The starting design was a 115-residue nanobody set against a Roadblock/LAMTOR2 domain-containing protein from the TACK group of archaea. Its CDR3 lay across the target's strands and an adjoining loop, while CDR1 and CDR2 faced a helix. All structures and effects described here are predictions from a structural model, plausible but never checked by experiment.

Target sequence: MKAKYALEQSALEQKCDTLLKENEIRFVGLINSMGRLVAGGFKSCIDSPEDEAERQKMYMELVLRVSMRKDFDYCLGEVKYSASRREKAVMMSFPIDSFVMLISAEPNVDIDKTAGKIIKTIELN

Starting nanobody sequence: QLQLVESGGGLVQAGGSMRLSCAASRNIGDLNVGWHRQAPGKQRELVAKIRKGRTTYADSVKGRFTISRDNTKNTVYLQMNSLKVEDTAVYYCAAVDYDEFREYWGQGTQVTVSS

The predicted pose of the binder on its target:
């Protein structure tokens, strides 16, 4: 039986920075249970607080969707990641305790391979 | 998928004026478009940005620089007046497309202000 420990937000913030160094990754954002982006973002500091506020509805919808999937953990186990392949991007989400890490990548990435690298990075230390 | 090409840079005397242009390869619509600059040995910094008619300026350029856009030409402009030697830098056009969560950068145009 595996004991699960909560990761500190500051450790997750460092992992966002690490993931943003990958060439295929466009955006890495840590979103709290209130739908607020609390760490990460685009590779450059191109956004303003007003730009982030316009996305808050989308972040809240994501957080709620992730929360709803946990209802099946008792029979399916925990969600490792969710992904959608869009015409212009691959979007992935990774539930981490009460946070969700949202990641966008180039549309031609191998989703499972990329998600595996991301999970490995999140789980280091 | 989106290309940004800067033009209009060059050499100008202090106190002079210059207009930079950023031509986009497609409709820039509601994109968040801006100008950043990087002086030798310094970090890249925001100069000005525009989205949906709202503009933001760095304190160091307020009152001297004006950002504007012409959606019919898919072009964003930076009008630079009262130029100072400190404005010498490579100026980059940048845009964010929130439908694909992607940032785009031009290759930059050199602005040199001589005293």
């Amino acid at each position: 039986m595996k004991a699960k420990y909560a990761l500190e937000q500051s450790a997750l913030e460092q992992k966002c920075d690490t993931l943003l160094k990958e060439n295929e990754i466009r955006f890495v954002g840590l979103i709290n249970s209130m739908g607020r982006l609390v760490a990460g973002g685009f590779k450059s500091c191109i956004d303003s607080p007003e730009d982030e506020a316009e996305r808050q509805k989308m972040y809240m919808e994501l957080v709620l969707r992730v929360s709803m999937r946990k209802d099946f953990d008792y029979c399916l186990g925990e969600v490792k990641y969710s992904a959608s392949r869009r015409e212009k991007a691959v979007m992935m989400s990774f539930p981490i305790d009460s946070f969700v890490m949202l990641i966008s990548a180039e549309p031609n990435v191998d989703i499972d391979k990329t998600a595996g690298k991301i999970i490995k990075t999140i789980e280091l230390n | 998928q989106l290309q940004l090409v800067e033009s209009g840079g060059g050499l100008v005397q202090a106190g002079g004026s210059m207009r930079l242009s950023c031509a986009a390869s497609r409709n820039i619509g509601d994109l968040n478009v801006g100008w950043h600059r990087q002086a030798p040995g310094k970090q890249r910094e925001l100069v000005a940005k525009i989205r949906k008619g709202r503009t933001t300026y760095a304190d160091s350029v307020k009152g001297r620089f004006t950002i504007s856009r012409d959606n019919t030409k898919n072009t964003v402009y930076l009008q630079m007046n009262s130029l100072k030697v400190e404005d010498t830098a490579v100026y980059y056009c940048a845009a964010v497309d929130y439908d694909e969560f992607r940032e785009y950068w031009g290759q930059g145009t050199q602005v040199t202000v001589s005293s």

Residues are numbered sequentially along each chain, without an antibody numbering scheme. In CDR3, the binder's F101 sat in a largely hydrophobic pocket formed by target F27, F42, R55, M58, M91, L102 and S104. Binder V96 and Y98 also leaned on target F42, and binder E100 and R102 met target R26. Binder E103 hydrogen-bonded to the target loop at K43 and S44. At the helix, binder N32 hydrogen-bonded to target D51, and the binder's K49, R51 and K52 made salt bridges with an acidic patch comprising target D51 and E54.

The first mutant, N32D, was predicted to boost binding greatly. The new aspartate gave up the hydrogen bond to target D51 for a salt bridge with target R55, although its negative charge remained close to D51. Framework residues also joined the interface, with binder H36 meeting target C45 and the backbone of I46, and binder L46 resting against target I46. These gains probably outweighed the repulsion and a few contacts lost in CDR3. This mutant became the working design, the best so far and the basis for the next edit.

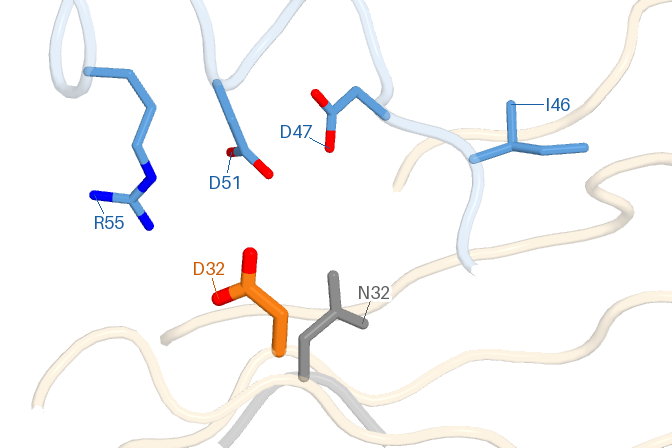
N32D beside target I46, D47, D51 and R55, with the old side chain in gray, the new one in orange and target residues in blue. The close-ups each come from a single predicted structure, whose polar contacts are dashed; a bond that most other predictions lack is treated as absent in the text.

K52D+V96I was predicted to diminish binding and was set aside. Binder position 52 had no stable contact here as either lysine or aspartate. Binder V96 had touched target F42 and C45, whereas isoleucine kept only F42. The larger side chain may have fitted less well, or an added acid may have been unwelcome near the acidic helix; the paired edits left this open.

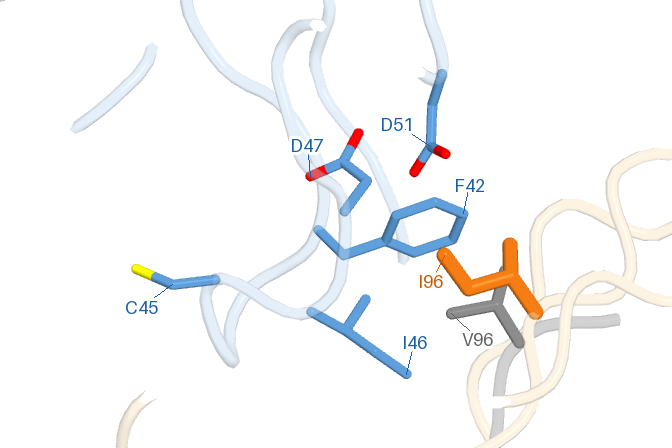
V96I with target F42, C45 and I46.

With D32T+R102N, predicted binding stayed about the same, and the working design was retained. Threonine only grazed target D51, giving up both the salt bridge and the repulsion of the aspartate. Asparagine at binder position 102 still lay against target R26 but no longer placed a positive charge beside it. A loss and a gain may have cancelled, or neither edit may have mattered much.

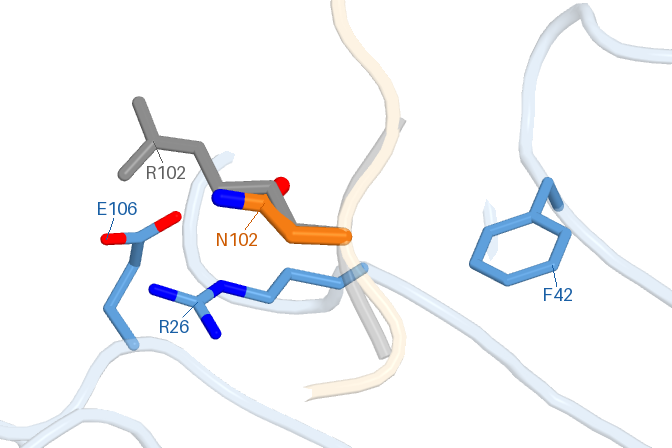
R102N with target R26, F42 and E106.

D32E was predicted to diminish binding sharply. The mutant could not be placed reliably on the target, so there were no new contacts to inspect. Glutamate has the charge of aspartate with one more methylene group, which suggests that a negative charge between target D51 and R55 was tolerated only at a suitable reach.

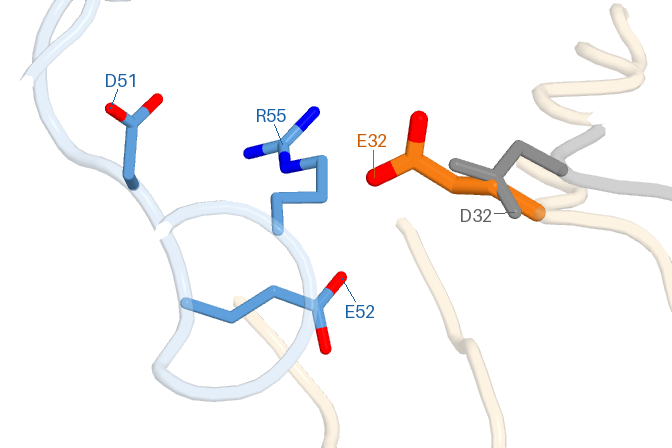
D32E with target D51, E52 and R55.

The charge reversal R51E was predicted to diminish binding. The binder's arginine had formed a salt bridge with target E54, despite lying near target R55. Glutamate lost that bridge and sat close to another acid, target E52, while binder H36 lost its hold on the target loop. This mostly acidic stretch of helix appeared to prefer a positive partner.

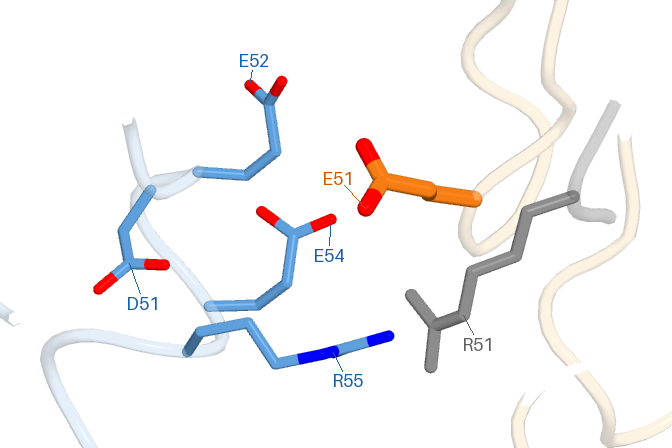
R51E with target D51, E52, E54 and R55.

For Y98F+E103S, the prediction was diminished binding. Phenylalanine preserved the tyrosine's packing against target F42 and R55. Binder E103, however, had stretched along the target loop and hydrogen-bonded to the backbone of K43, S44 and C45, of which serine reached only K43. That made the shortened side chain the likelier cause, though the edits were not separated. A new salt bridge from binder R102 to target E106 evidently did not compensate.

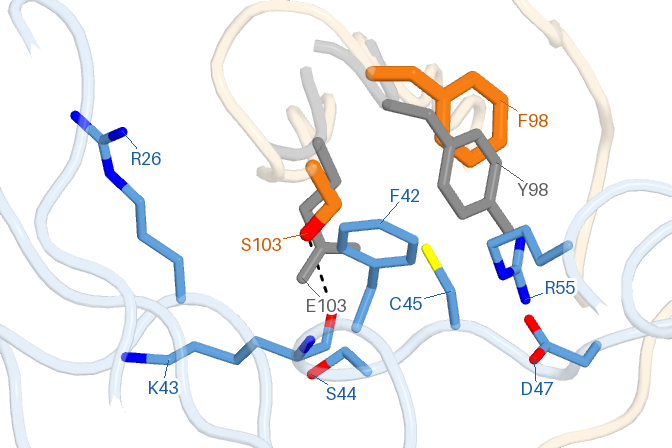
Y98F and E103S with target F42, K43, S44, C45 and R55.

R51K+R102L was predicted to diminish binding severely and yielded no dependable bound structure. The binder's R51 had paired with target E54, and its R102 had rested on target R26. Lysine keeps the charge but has less reach and fewer hydrogen-bond donors than arginine, while leucine is shorter and nonpolar. Either edit, or both, could have been responsible.

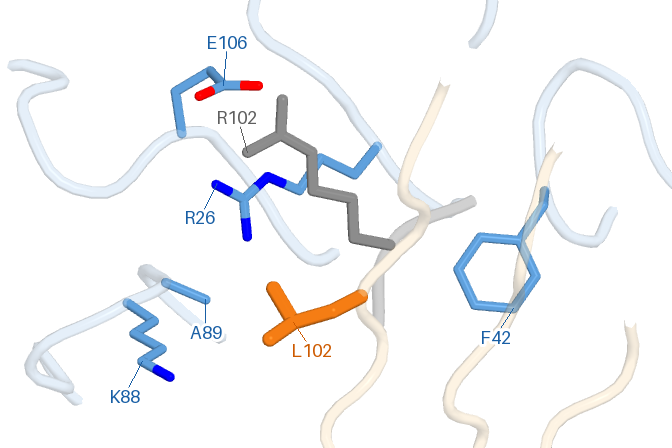
R102L with target R26, F42, K88 and E106.

V96W+F101V was also predicted to diminish binding greatly, again without a reliable placement. Binder V96 had nestled against target F42 and C45, where tryptophan may have been too bulky. Valine at binder position 101 would probably have left much of the pocket around target F27, M58 and M91 empty. Both edits kept hydrophobic character, but packing also depends on size and shape.

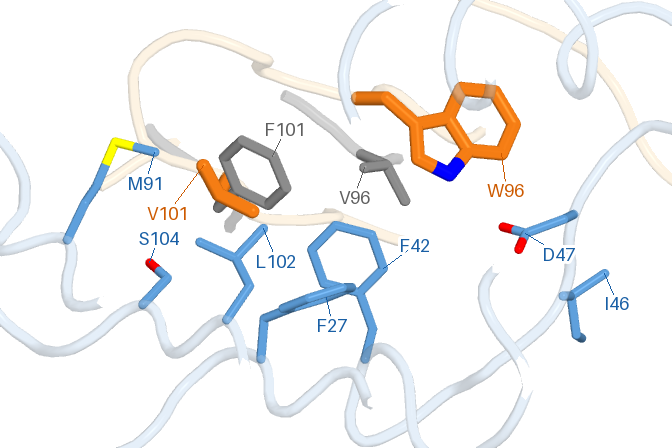
V96W and F101V with target F27, F42, I46, M91 and L102.

A94I was predicted to diminish binding by a wide margin. The binder's alanine had only brushed target C45, and isoleucine made no lasting contact at all. Meanwhile binder H36, L46 and V96 lost contacts with target C45 or I46. The alanine may have mattered because it was small enough to let the target loop settle against its neighbours.

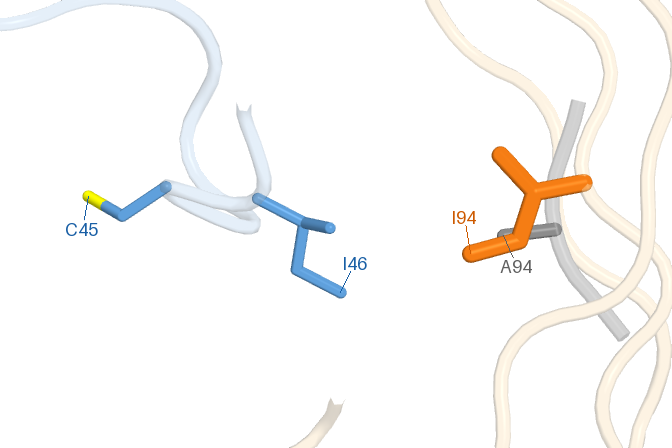
A94I with target C45 and I46.

Greatly diminished binding was likewise predicted for D32L. Leucine could not form the salt bridge with target R55 and made only glancing contact with target I46 and D51. Binder H36 and L46 also lost their contacts with the target loop. A bulky nonpolar group seemed poorly suited to these charged surroundings, and the working design still carried N32D alone.

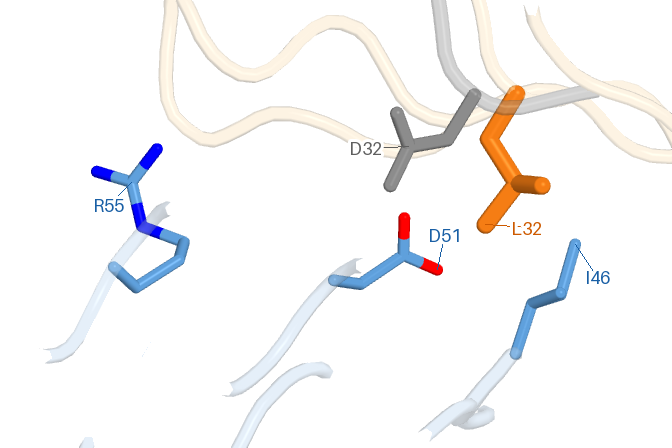
D32L with target I46, D51 and R55.

T55I+F101W was predicted to boost binding, and both edits entered the working design. Binder position 55 made no consistent contact before or after. Tryptophan kept the phenylalanine's packing with target F27, M58, M91, L102 and S104, exchanged target F42 for Y59, and had a backbone hydrogen bond to S104. Its larger ring plausibly filled the pocket better. CDR2 contacts changed too, with salt bridges forming from binder K52 to target E54 and from binder R54 to target D51, so this mutant alone could not assign the credit.

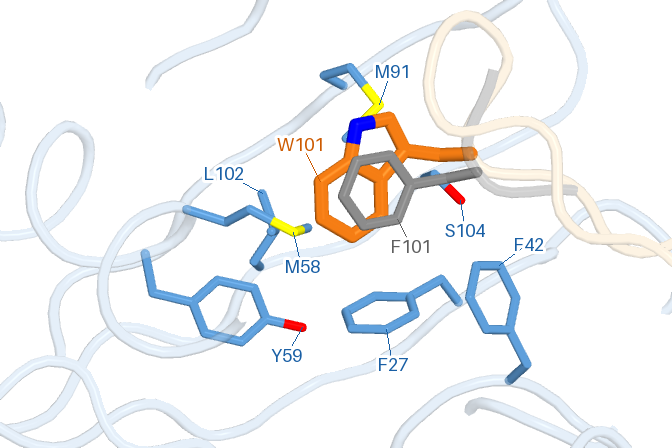
F101W with target F27, F42, M58, Y59, M91, L102 and S104.

Made on this new working design, E103A was predicted to diminish binding. Alanine still touched target F42 but lost the hydrogen bonds to the backbone of target K43, S44 and C45. A carboxylate can accept hydrogen bonds from successive backbone NH groups in a loop, which a methyl group cannot do. This single edit supported the earlier suspicion about E103S.

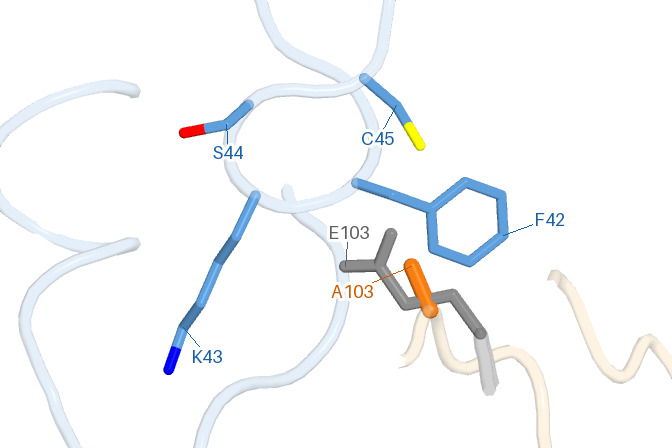
E103A with target F42, K43, S44 and C45.

E100R was predicted to diminish binding steeply. The binder's glutamate had lain against target K88 and made a backbone hydrogen bond with target R26. No trustworthy arrangement emerged for the mutant, but repulsion between the new arginine and those basic residues was a reasonable explanation.

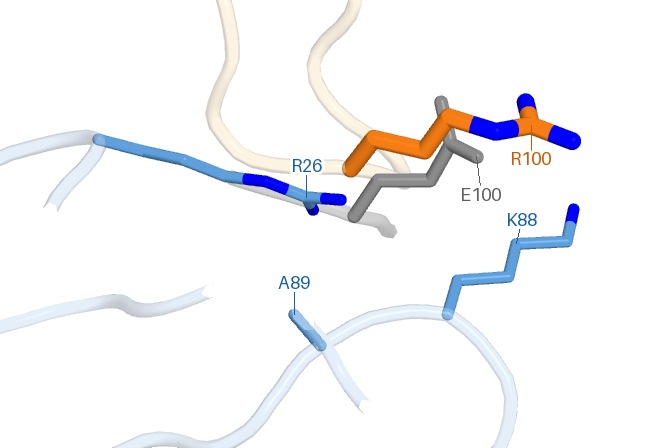
E100R with target R26, K88 and A89.

The pair T56I+E103L was predicted to diminish binding strongly. At binder position 56, contact moved from target S48 to E50. Leucine at binder position 103 touched target F42 and C45 but could not hydrogen-bond to the loop backbone, and binder H36 and L46 came away from target I46. Nonpolar bulk seemed a poor substitute for the glutamate, although T56I may have shared in the loss.

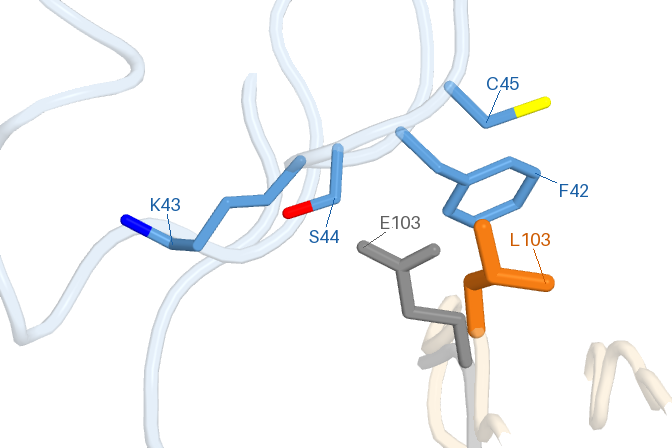
E103L with target F42, K43, S44 and C45.

D32N, a return to the starting residue, was predicted to boost binding and was carried forward. In the working design with T55I+F101W, the aspartate no longer had a stable partner, whereas asparagine could donate a hydrogen bond to target D51. Binder K49 gained a hydrogen bond to the backbone of target I46, and binder Y98 gained one to target R55, though binder K52 lost its salt bridge. The preference at position 32 thus depended on the rest of the binder, with aspartate apparently favored only while it paired with target R55.

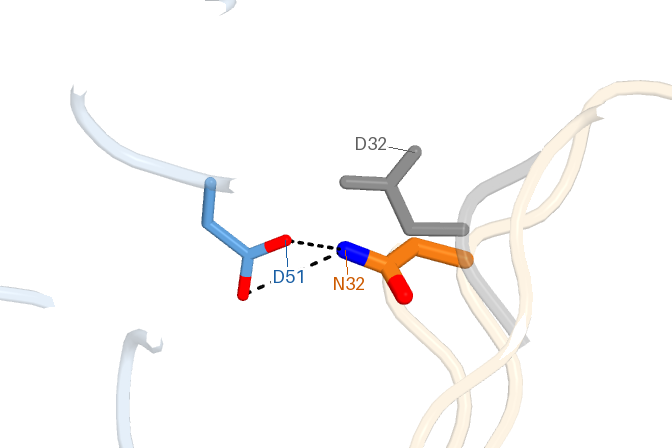
D32N with target D51.

The reversion W101F was predicted to diminish binding greatly, so tryptophan stayed. Phenylalanine touched the same pocket residues apart from target R55, a local difference that hardly explained so large an effect. Farther away, binder H36 and L46 lost contacts with the target loop, hinting that the bigger ring helped seat the whole nanobody. This mutant isolated the value of tryptophan, whereas T55I was never tried as a single edit.

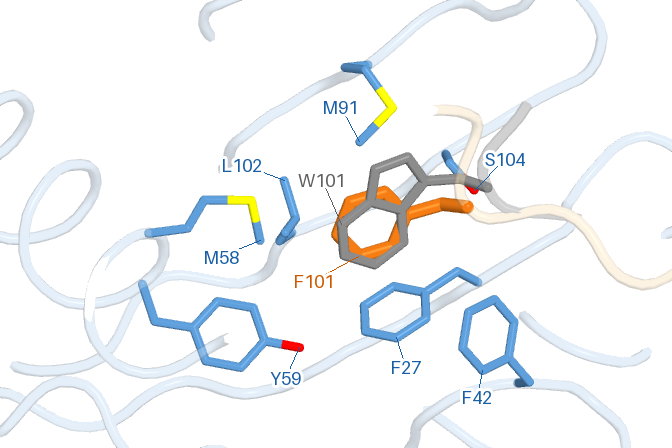
W101F with target F27, F42, M58, Y59, M91, L102 and S104.

R54K was predicted to diminish binding sharply and was not kept. The binder's arginine had lain against target E50 while forming salt bridges with target D51 and E54; lysine held none of these contacts. Since both side chains are positive, the difference probably lay in arginine's broad guanidinium group, which can span neighbouring acids.

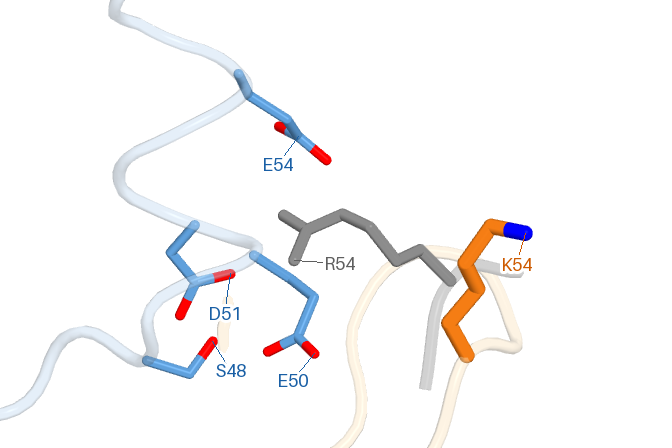
R54K with target S48, E50, D51 and E54.

The best design overall was the working design left by D32N. It differed from the start only by T55I+F101W and was predicted to bind far better, with a confidently modelled interface.

Final nanobody sequence: QLQLVESGGGLVQAGGSMRLSCAASRNIGDLNVGWHRQAPGKQRELVAKIRKGRITYADSVKGRFTISRDNTKNTVYLQMNSLKVEDTAVYYCAAVDYDEWREYWGQGTQVTVSS

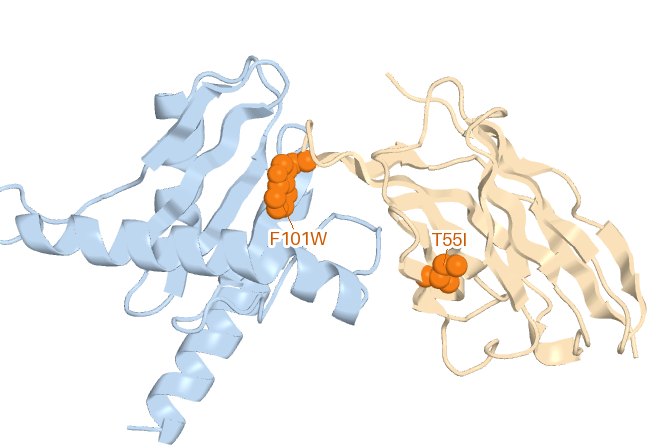
The whole final complex, with the target in pale blue, the binder in pale orange and the side chains changed by T55I+F101W as orange spheres.

Against this target, the predictions favored a large aromatic side chain at binder position 101, with tryptophan preferred, in the pocket around target F27, M58, M91 and L102. Beside it, binder V96 and Y98 covered target F42. The target loop from K43 to I46 was best held by glutamate at binder position 103 together with the framework's H36, L46 and W105, with a small residue at binder position 94. Opposite the acidic helix, the predictions favored arginines at binder positions 51 and 54, accompanied by K49, and a short polar residue at 32, asparagine in the final setting. They argued against bulk at binder position 94, glutamate or leucine at 32, reversed charges at 51 or 100, lysine at 54, and any replacement at 103 that gave up its hydrogen bonds to the loop backbone.